User: A proline stands out in this site, at the start of a helix just after a glycine turn. It belongs to a DUF721 domain-containing protein from a Bacteroidota bacterium, and the binder is an antibody Fv, numbered sequentially along each chain.

Target: MSDIKPLGKVLEDLLQMYRLKSKVNEVNLTRDWEAIVGPLIAKKTEKIVLKNGVLHITISSAPLKQELRYSKDQILSLIEERFGKGYVTGLEVH

Starting Fv: VH: EVQLQESGPSLVKPSQTLSLTCSVTGDSITEIYWSWIRKFPGNKLEYMGYISKSGFKSYHPSLKSRISITRDTSKNQYYLQLNSVTTEDTATYYCARWDSDYWGQGTSVTVSS VL: DIVLTQSPATLSVTPGDSVSLSCRASQSVDDDLHWYQQKSHESPRLLIKYASERASGIPSRFSGSGSGTDFTLSINSVETEDFGMYFCQQIDSLASTFGGGTKLEIK

How should I read the comparisons?

Expert: Every structure and binding effect here is a computed estimate, plausible perhaps, but never measured. Each variant is compared with the parent, the best design so far.

User: What does heavy-chain E31S do? This CDR-H1 glutamate has no steady target contact.

Expert: Predicted affinity is essentially unchanged. Serine makes no steady contact either.

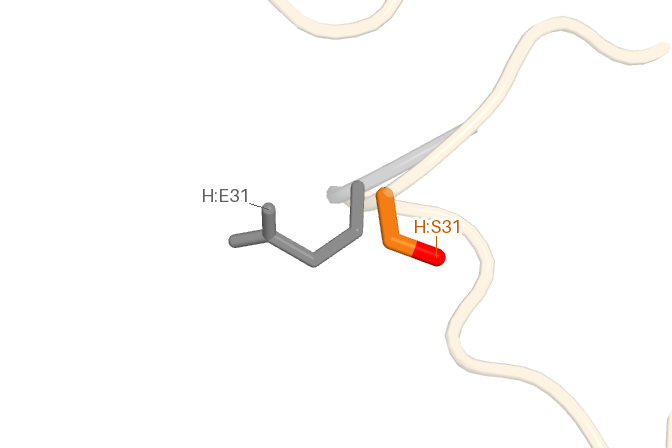
Heavy-chain E31S, with no target residue near enough to draw; close-ups show old side chains gray, new ones orange and target residues blue. Only one of the repeated predictions is pictured each time, with dashes for its possible hydrogen bonds; the text goes by what most predictions agree on, which may be fewer bonds.

User: And heavy-chain S52R with light-chain L94E? S52 hydrogen-bonds to the backbone of target A35 and I36, while L94 rests against target L40, L64 and E67.

Expert: The variant ranks far lower, with no reliable placement on the target. Arginine may be too bulky beside that backbone, and glutamate may suit a greasy patch with an acidic edge poorly. Either could be responsible.

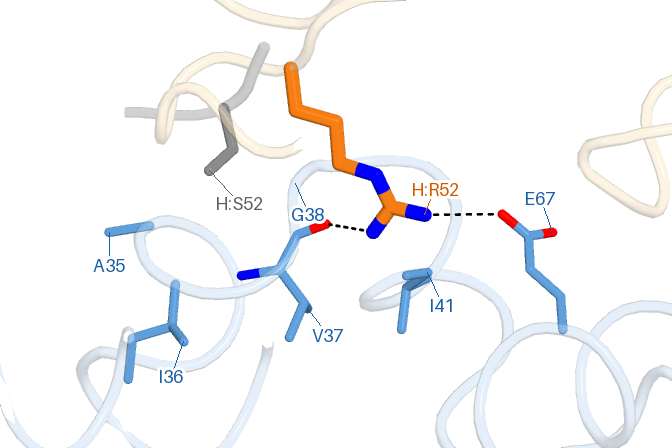
Heavy-chain S52R with target A35, I36, V37, G38, I41 and E67.

User: What about heavy-chain Y33H with light-chain D32H/I91F? Y33 bonds to the target E34 backbone and lies against E34, G38 and P39. D32 forms salt bridges with target K43 and K44, and I91 grazes target L40.

Expert: These substitutions are expected to reduce affinity, and the binding geometry becomes uncertain. Removing an acid beside the lysines is one possible cause.

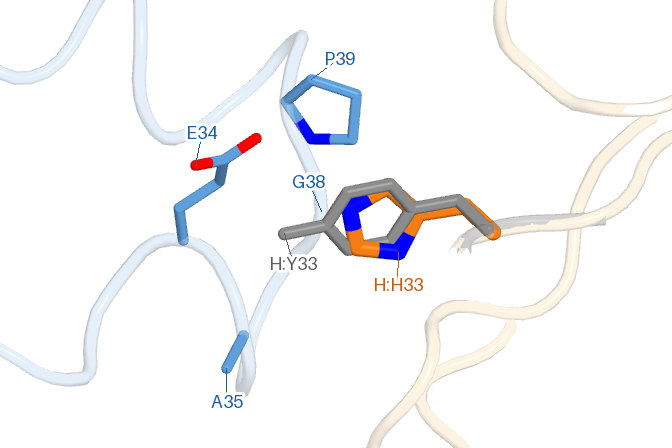
Heavy-chain Y33H with target E34, A35, G38 and P39.

User: Heavy-chain F56 nestles among target V37, I41, S71, Q74, I75 and L78, and light-chain S93 brushes target L40, P63 and L64. What happens with heavy-chain F56N plus light-chain S93G?

Expert: The modelled interaction gets much weaker, and no trustworthy arrangement emerges. Small, polar asparagine probably cannot fill the largely hydrophobic pocket, though glycine could also loosen CDR-L3.

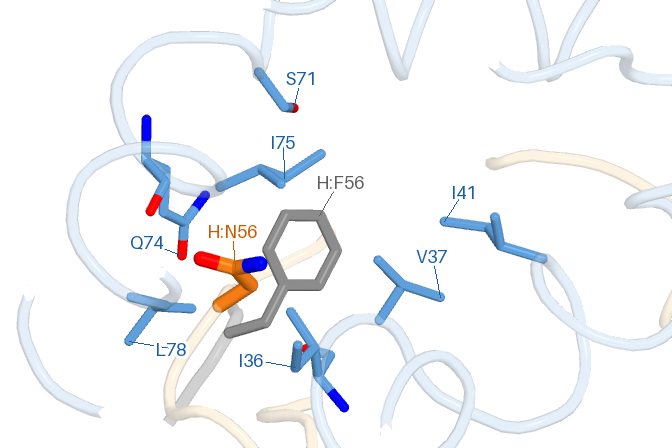
Heavy-chain F56N, overlaid on the parent's pose, with target I36, V37, I41, S71, Q74, I75 and L78.

User: How does heavy-chain Y33E fare, replacing the ring over target E34, G38 and P39?

Expert: It ranks about level with the parent. Glutamate still touches G38 and P39 but loses E34, while heavy-chain S54 trades its bond to target R82 for one to the I36 backbone. The ring seems dispensable.

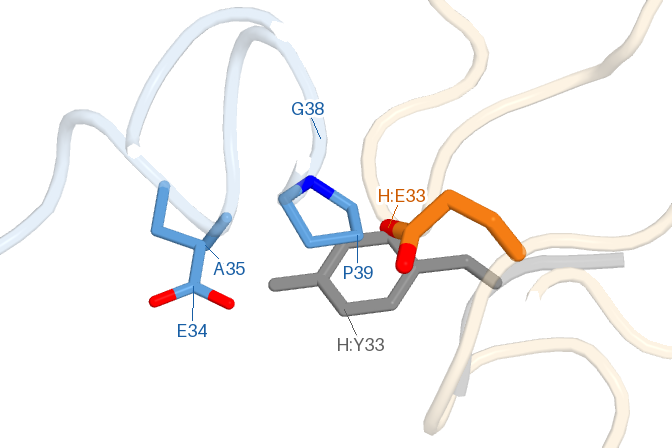
Heavy-chain Y33E with target E34, A35, G38 and P39.

User: What about heavy-chain S54A? The serine touches target I36 and hydrogen-bonds to target R82 and the A35 backbone, through both its hydroxyl and its own backbone.

Expert: Predicted affinity is much higher, and this becomes the parent. Alanine keeps the backbone-to-backbone bond with A35 and the contact with I36. The hydroxyl's bonds may not have repaid the cost of shedding water, whereas a methyl group sits comfortably against isoleucine.

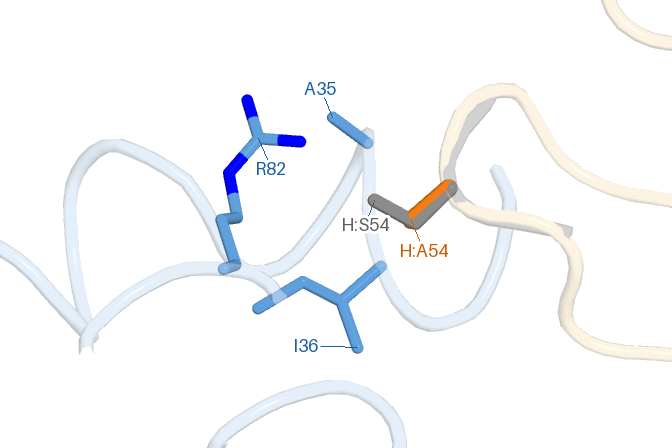
Heavy-chain S54A with target A35, I36 and R82.

User: And heavy-chain W98Y with light-chain D30E/S93T? W98 covers target P39 and L40, D30 pairs with target K44, and S93 skims L40.

Expert: Together they are expected to enhance affinity, so all three carry forward. Y98 touches only P39, E30 keeps the salt bridge, and T93 still skims L40. These contacts do not explain the gain or single out a substitution.

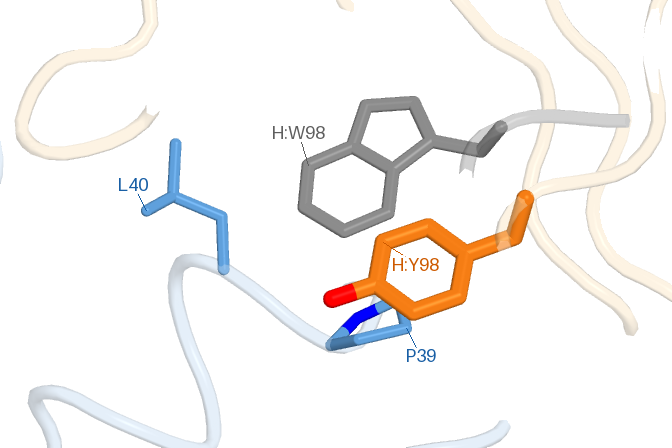
Heavy-chain W98Y with target P39 and L40.

User: Heavy-chain S58 has no steady contact, and light-chain Y50 lightly touches target K43. What about heavy-chain S58D with light-chain Y50R?

Expert: Predicted affinity is far lower. D58 lands near target E67 and R50 near K43, so both probably meet like-charge repulsion. Heavy-chain K53 also loses a backbone bond to target A35.

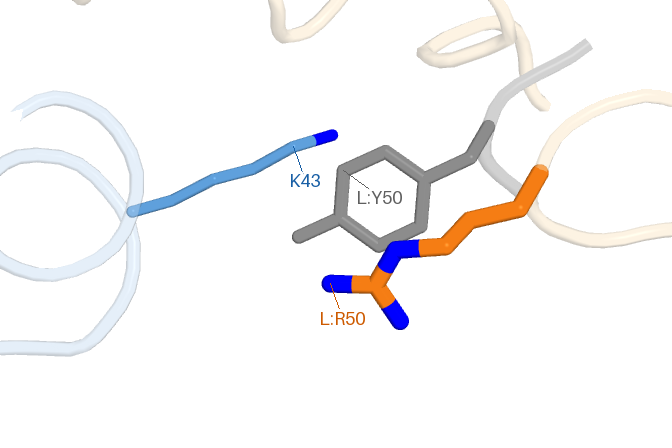
Light-chain Y50R with target K43.

User: What does heavy-chain K53S do? In the parent, the lysine lies against target A35 and shares a backbone-to-backbone bond with it.

Expert: The modelled interaction gets much weaker. Serine bonds to the A35 backbone but no longer packs against that residue, and light-chain D32 gains contact with target K43. Lysine's long hydrocarbon stem may provide cover that serine cannot.

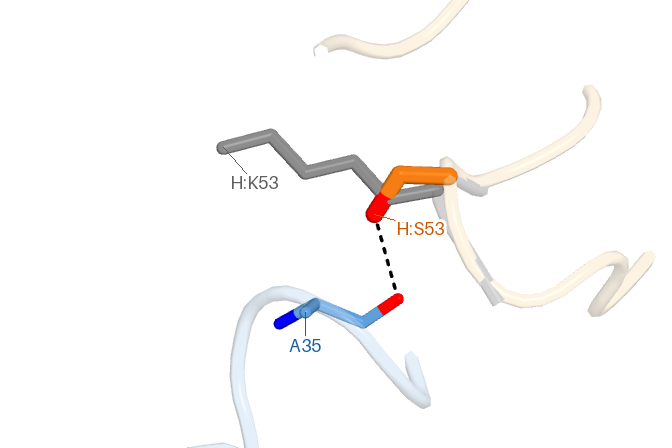
Heavy-chain K53S with target A35.

User: What about heavy-chain S52N with light-chain L94I? S52 holds the target A35 and I36 backbone, and L94 now meets target L40, I41, L64 and E67.

Expert: This pair ranks far lower and has no dependable docked position. Asparagine is larger than serine, and isoleucine branches closer to the backbone than leucine. Shape may matter at either site, but their effects cannot be separated.

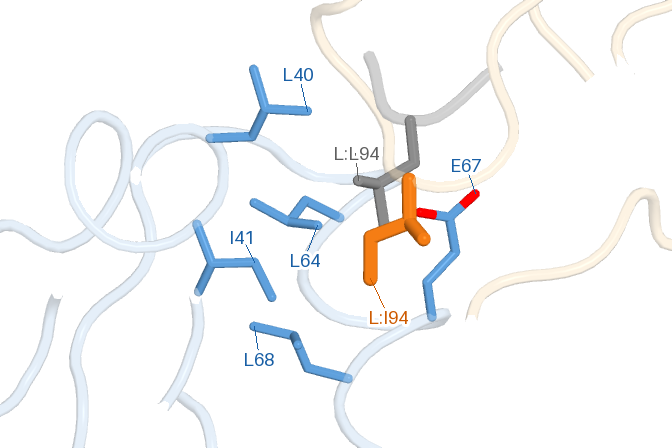
Light-chain L94I with target L40, I41, L64, E67 and L68.

User: And heavy-chain Y33D with light-chain I91V? Y33 bonds to the target E34 backbone and covers E34, A35, G38 and P39, while I91 grazes target L40.

Expert: Predicted affinity is higher, making this the parent. D33 touches only P39, and V91 still grazes L40. Heavy-chain Y50 loses contact with target G38, and heavy-chain K53 loses its backbone bond to A35. Contacts leave the gain unexplained, although extra negative charge might suit the target's nearby lysines.

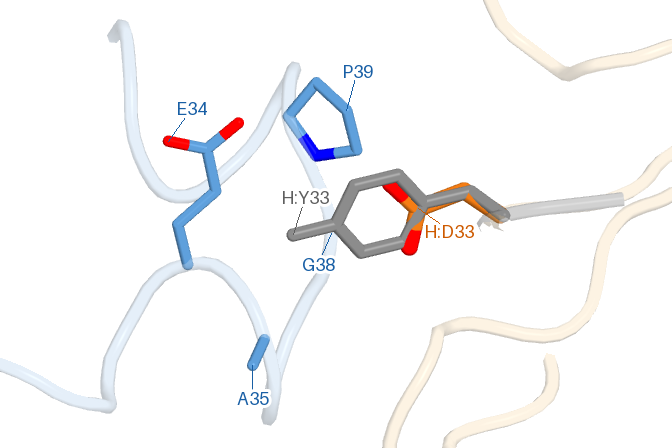
Heavy-chain Y33D with target E34, A35, G38 and P39.

User: Heavy-chain K57 bonds through its backbone to target Q74, and light-chain D92 forms a salt bridge with target K44. How does heavy-chain K57T with light-chain D92S compare?

Expert: The ranking hardly moves, so the parent stays. T57 keeps the backbone bond and adds a side-chain bond to Q74, while S92 only brushes target L40 and K44. A gain and a loss might cancel, or both might be minor.

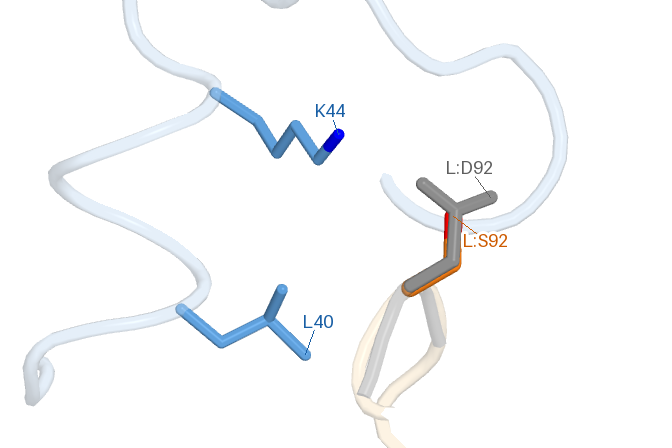
Light-chain D92S with target L40 and K44.

User: And light-chain D92S alone, replacing that partner of target K44?

Expert: Predicted affinity again stays about the same. Serine lightly touches target L40, K44 and S61. Light-chain E30 and D32 still pair with K44, which may cushion the loss.

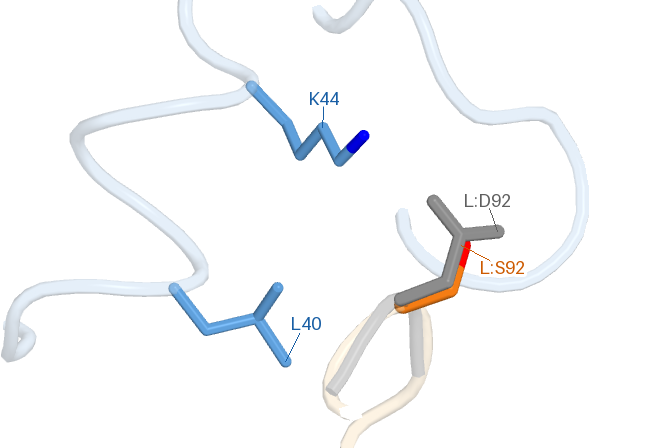
Light-chain D92S on its own, with target L40 and K44.

User: What about heavy-chain K53R/F56L with light-chain D32G? K53 rests on target A35, F56 fills the pocket around target V37 and I75, and D32 bridges target K43 and K44.

Expert: The modelled interaction gets weaker. R53 keeps the A35 contact, restores the backbone bond and adds a salt bridge to target E34. However, L56 no longer reaches target I41 or S71, G32 has no steady contact, and light-chain L94 loses I41. The emptier pocket and missing lysine bridges plausibly outweigh the gains.

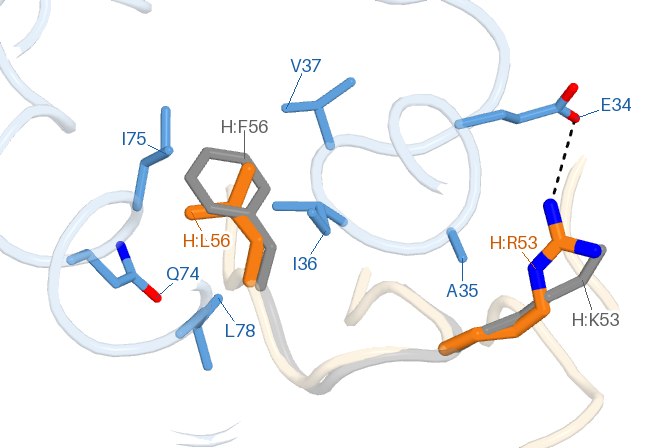
Heavy-chain K53R/F56L with target E34, A35, I36, V37, Q74, I75 and L78.

User: And heavy-chain E31S with light-chain D92S? E31 has no steady contact, and D92 pairs with target K44.

Expert: The combination ranks lower, although each substitution was neutral alone, E31S in an earlier parent. S31 makes no steady contact, and S92 skims target L40, K44 and L64. Contacts do not explain the difference; perhaps removing both acids costs too much attraction to the lysines.

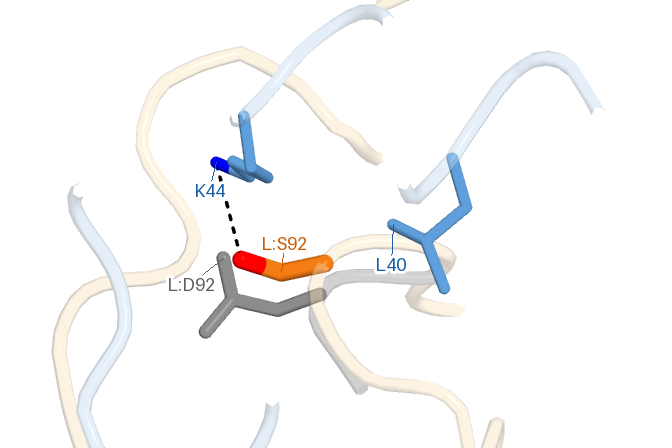
Light-chain D92S with target L40 and K44.

User: Which design comes out best?

Expert: The one carrying heavy-chain Y33D/S54A/W98Y and light-chain D30E/I91V/S93T. It ranks far higher than the start, with a confidently predicted interface.

Final Fv: VH: EVQLQESGPSLVKPSQTLSLTCSVTGDSITEIDWSWIRKFPGNKLEYMGYISKAGFKSYHPSLKSRISITRDTSKNQYYLQLNSVTTEDTATYYCARYDSDYWGQGTSVTVSS VL: DIVLTQSPATLSVTPGDSVSLSCRASQSVEDDLHWYQQKSHESPRLLIKYASERASGIPSRFSGSGSGTDFTLSINSVETEDFGMYFCQQVDTLASTFGGGTKLEIK

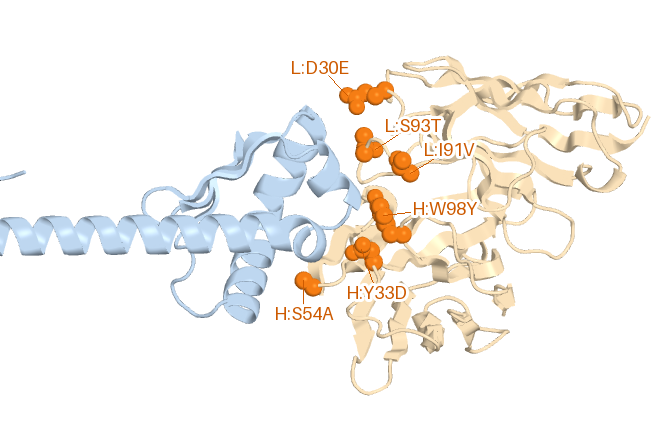
The final complex, with the target pale blue, the binder pale orange and side chains that differ from the start as orange spheres.

User: So what does this target want from a binder?

Expert: The predictions favor a CDR-H2 that follows the backbone of target A35 to V37, with heavy-chain Y50 and small S52 supplying hydrogen bonds, a long side chain at 53, and alanine at 54 against target I36. Heavy-chain F56 fills the neighboring hydrophobic pocket, and light-chain L94 covers target L40, I41 and L64. The case for keeping S52, F56 and L94 rests on their contacts and on combined substitutions.

Target P39 is met by heavy-chain Y98 and D33, with no ring needed at 33. Target K43 and K44 favor acids at light-chain 30 to 32, with D92 dispensable on its own.

The predictions argue against shortening heavy-chain K53 to serine and, less directly, against shrinking F56, stripping several acids at once, or placing like charges beside target K43 and E67.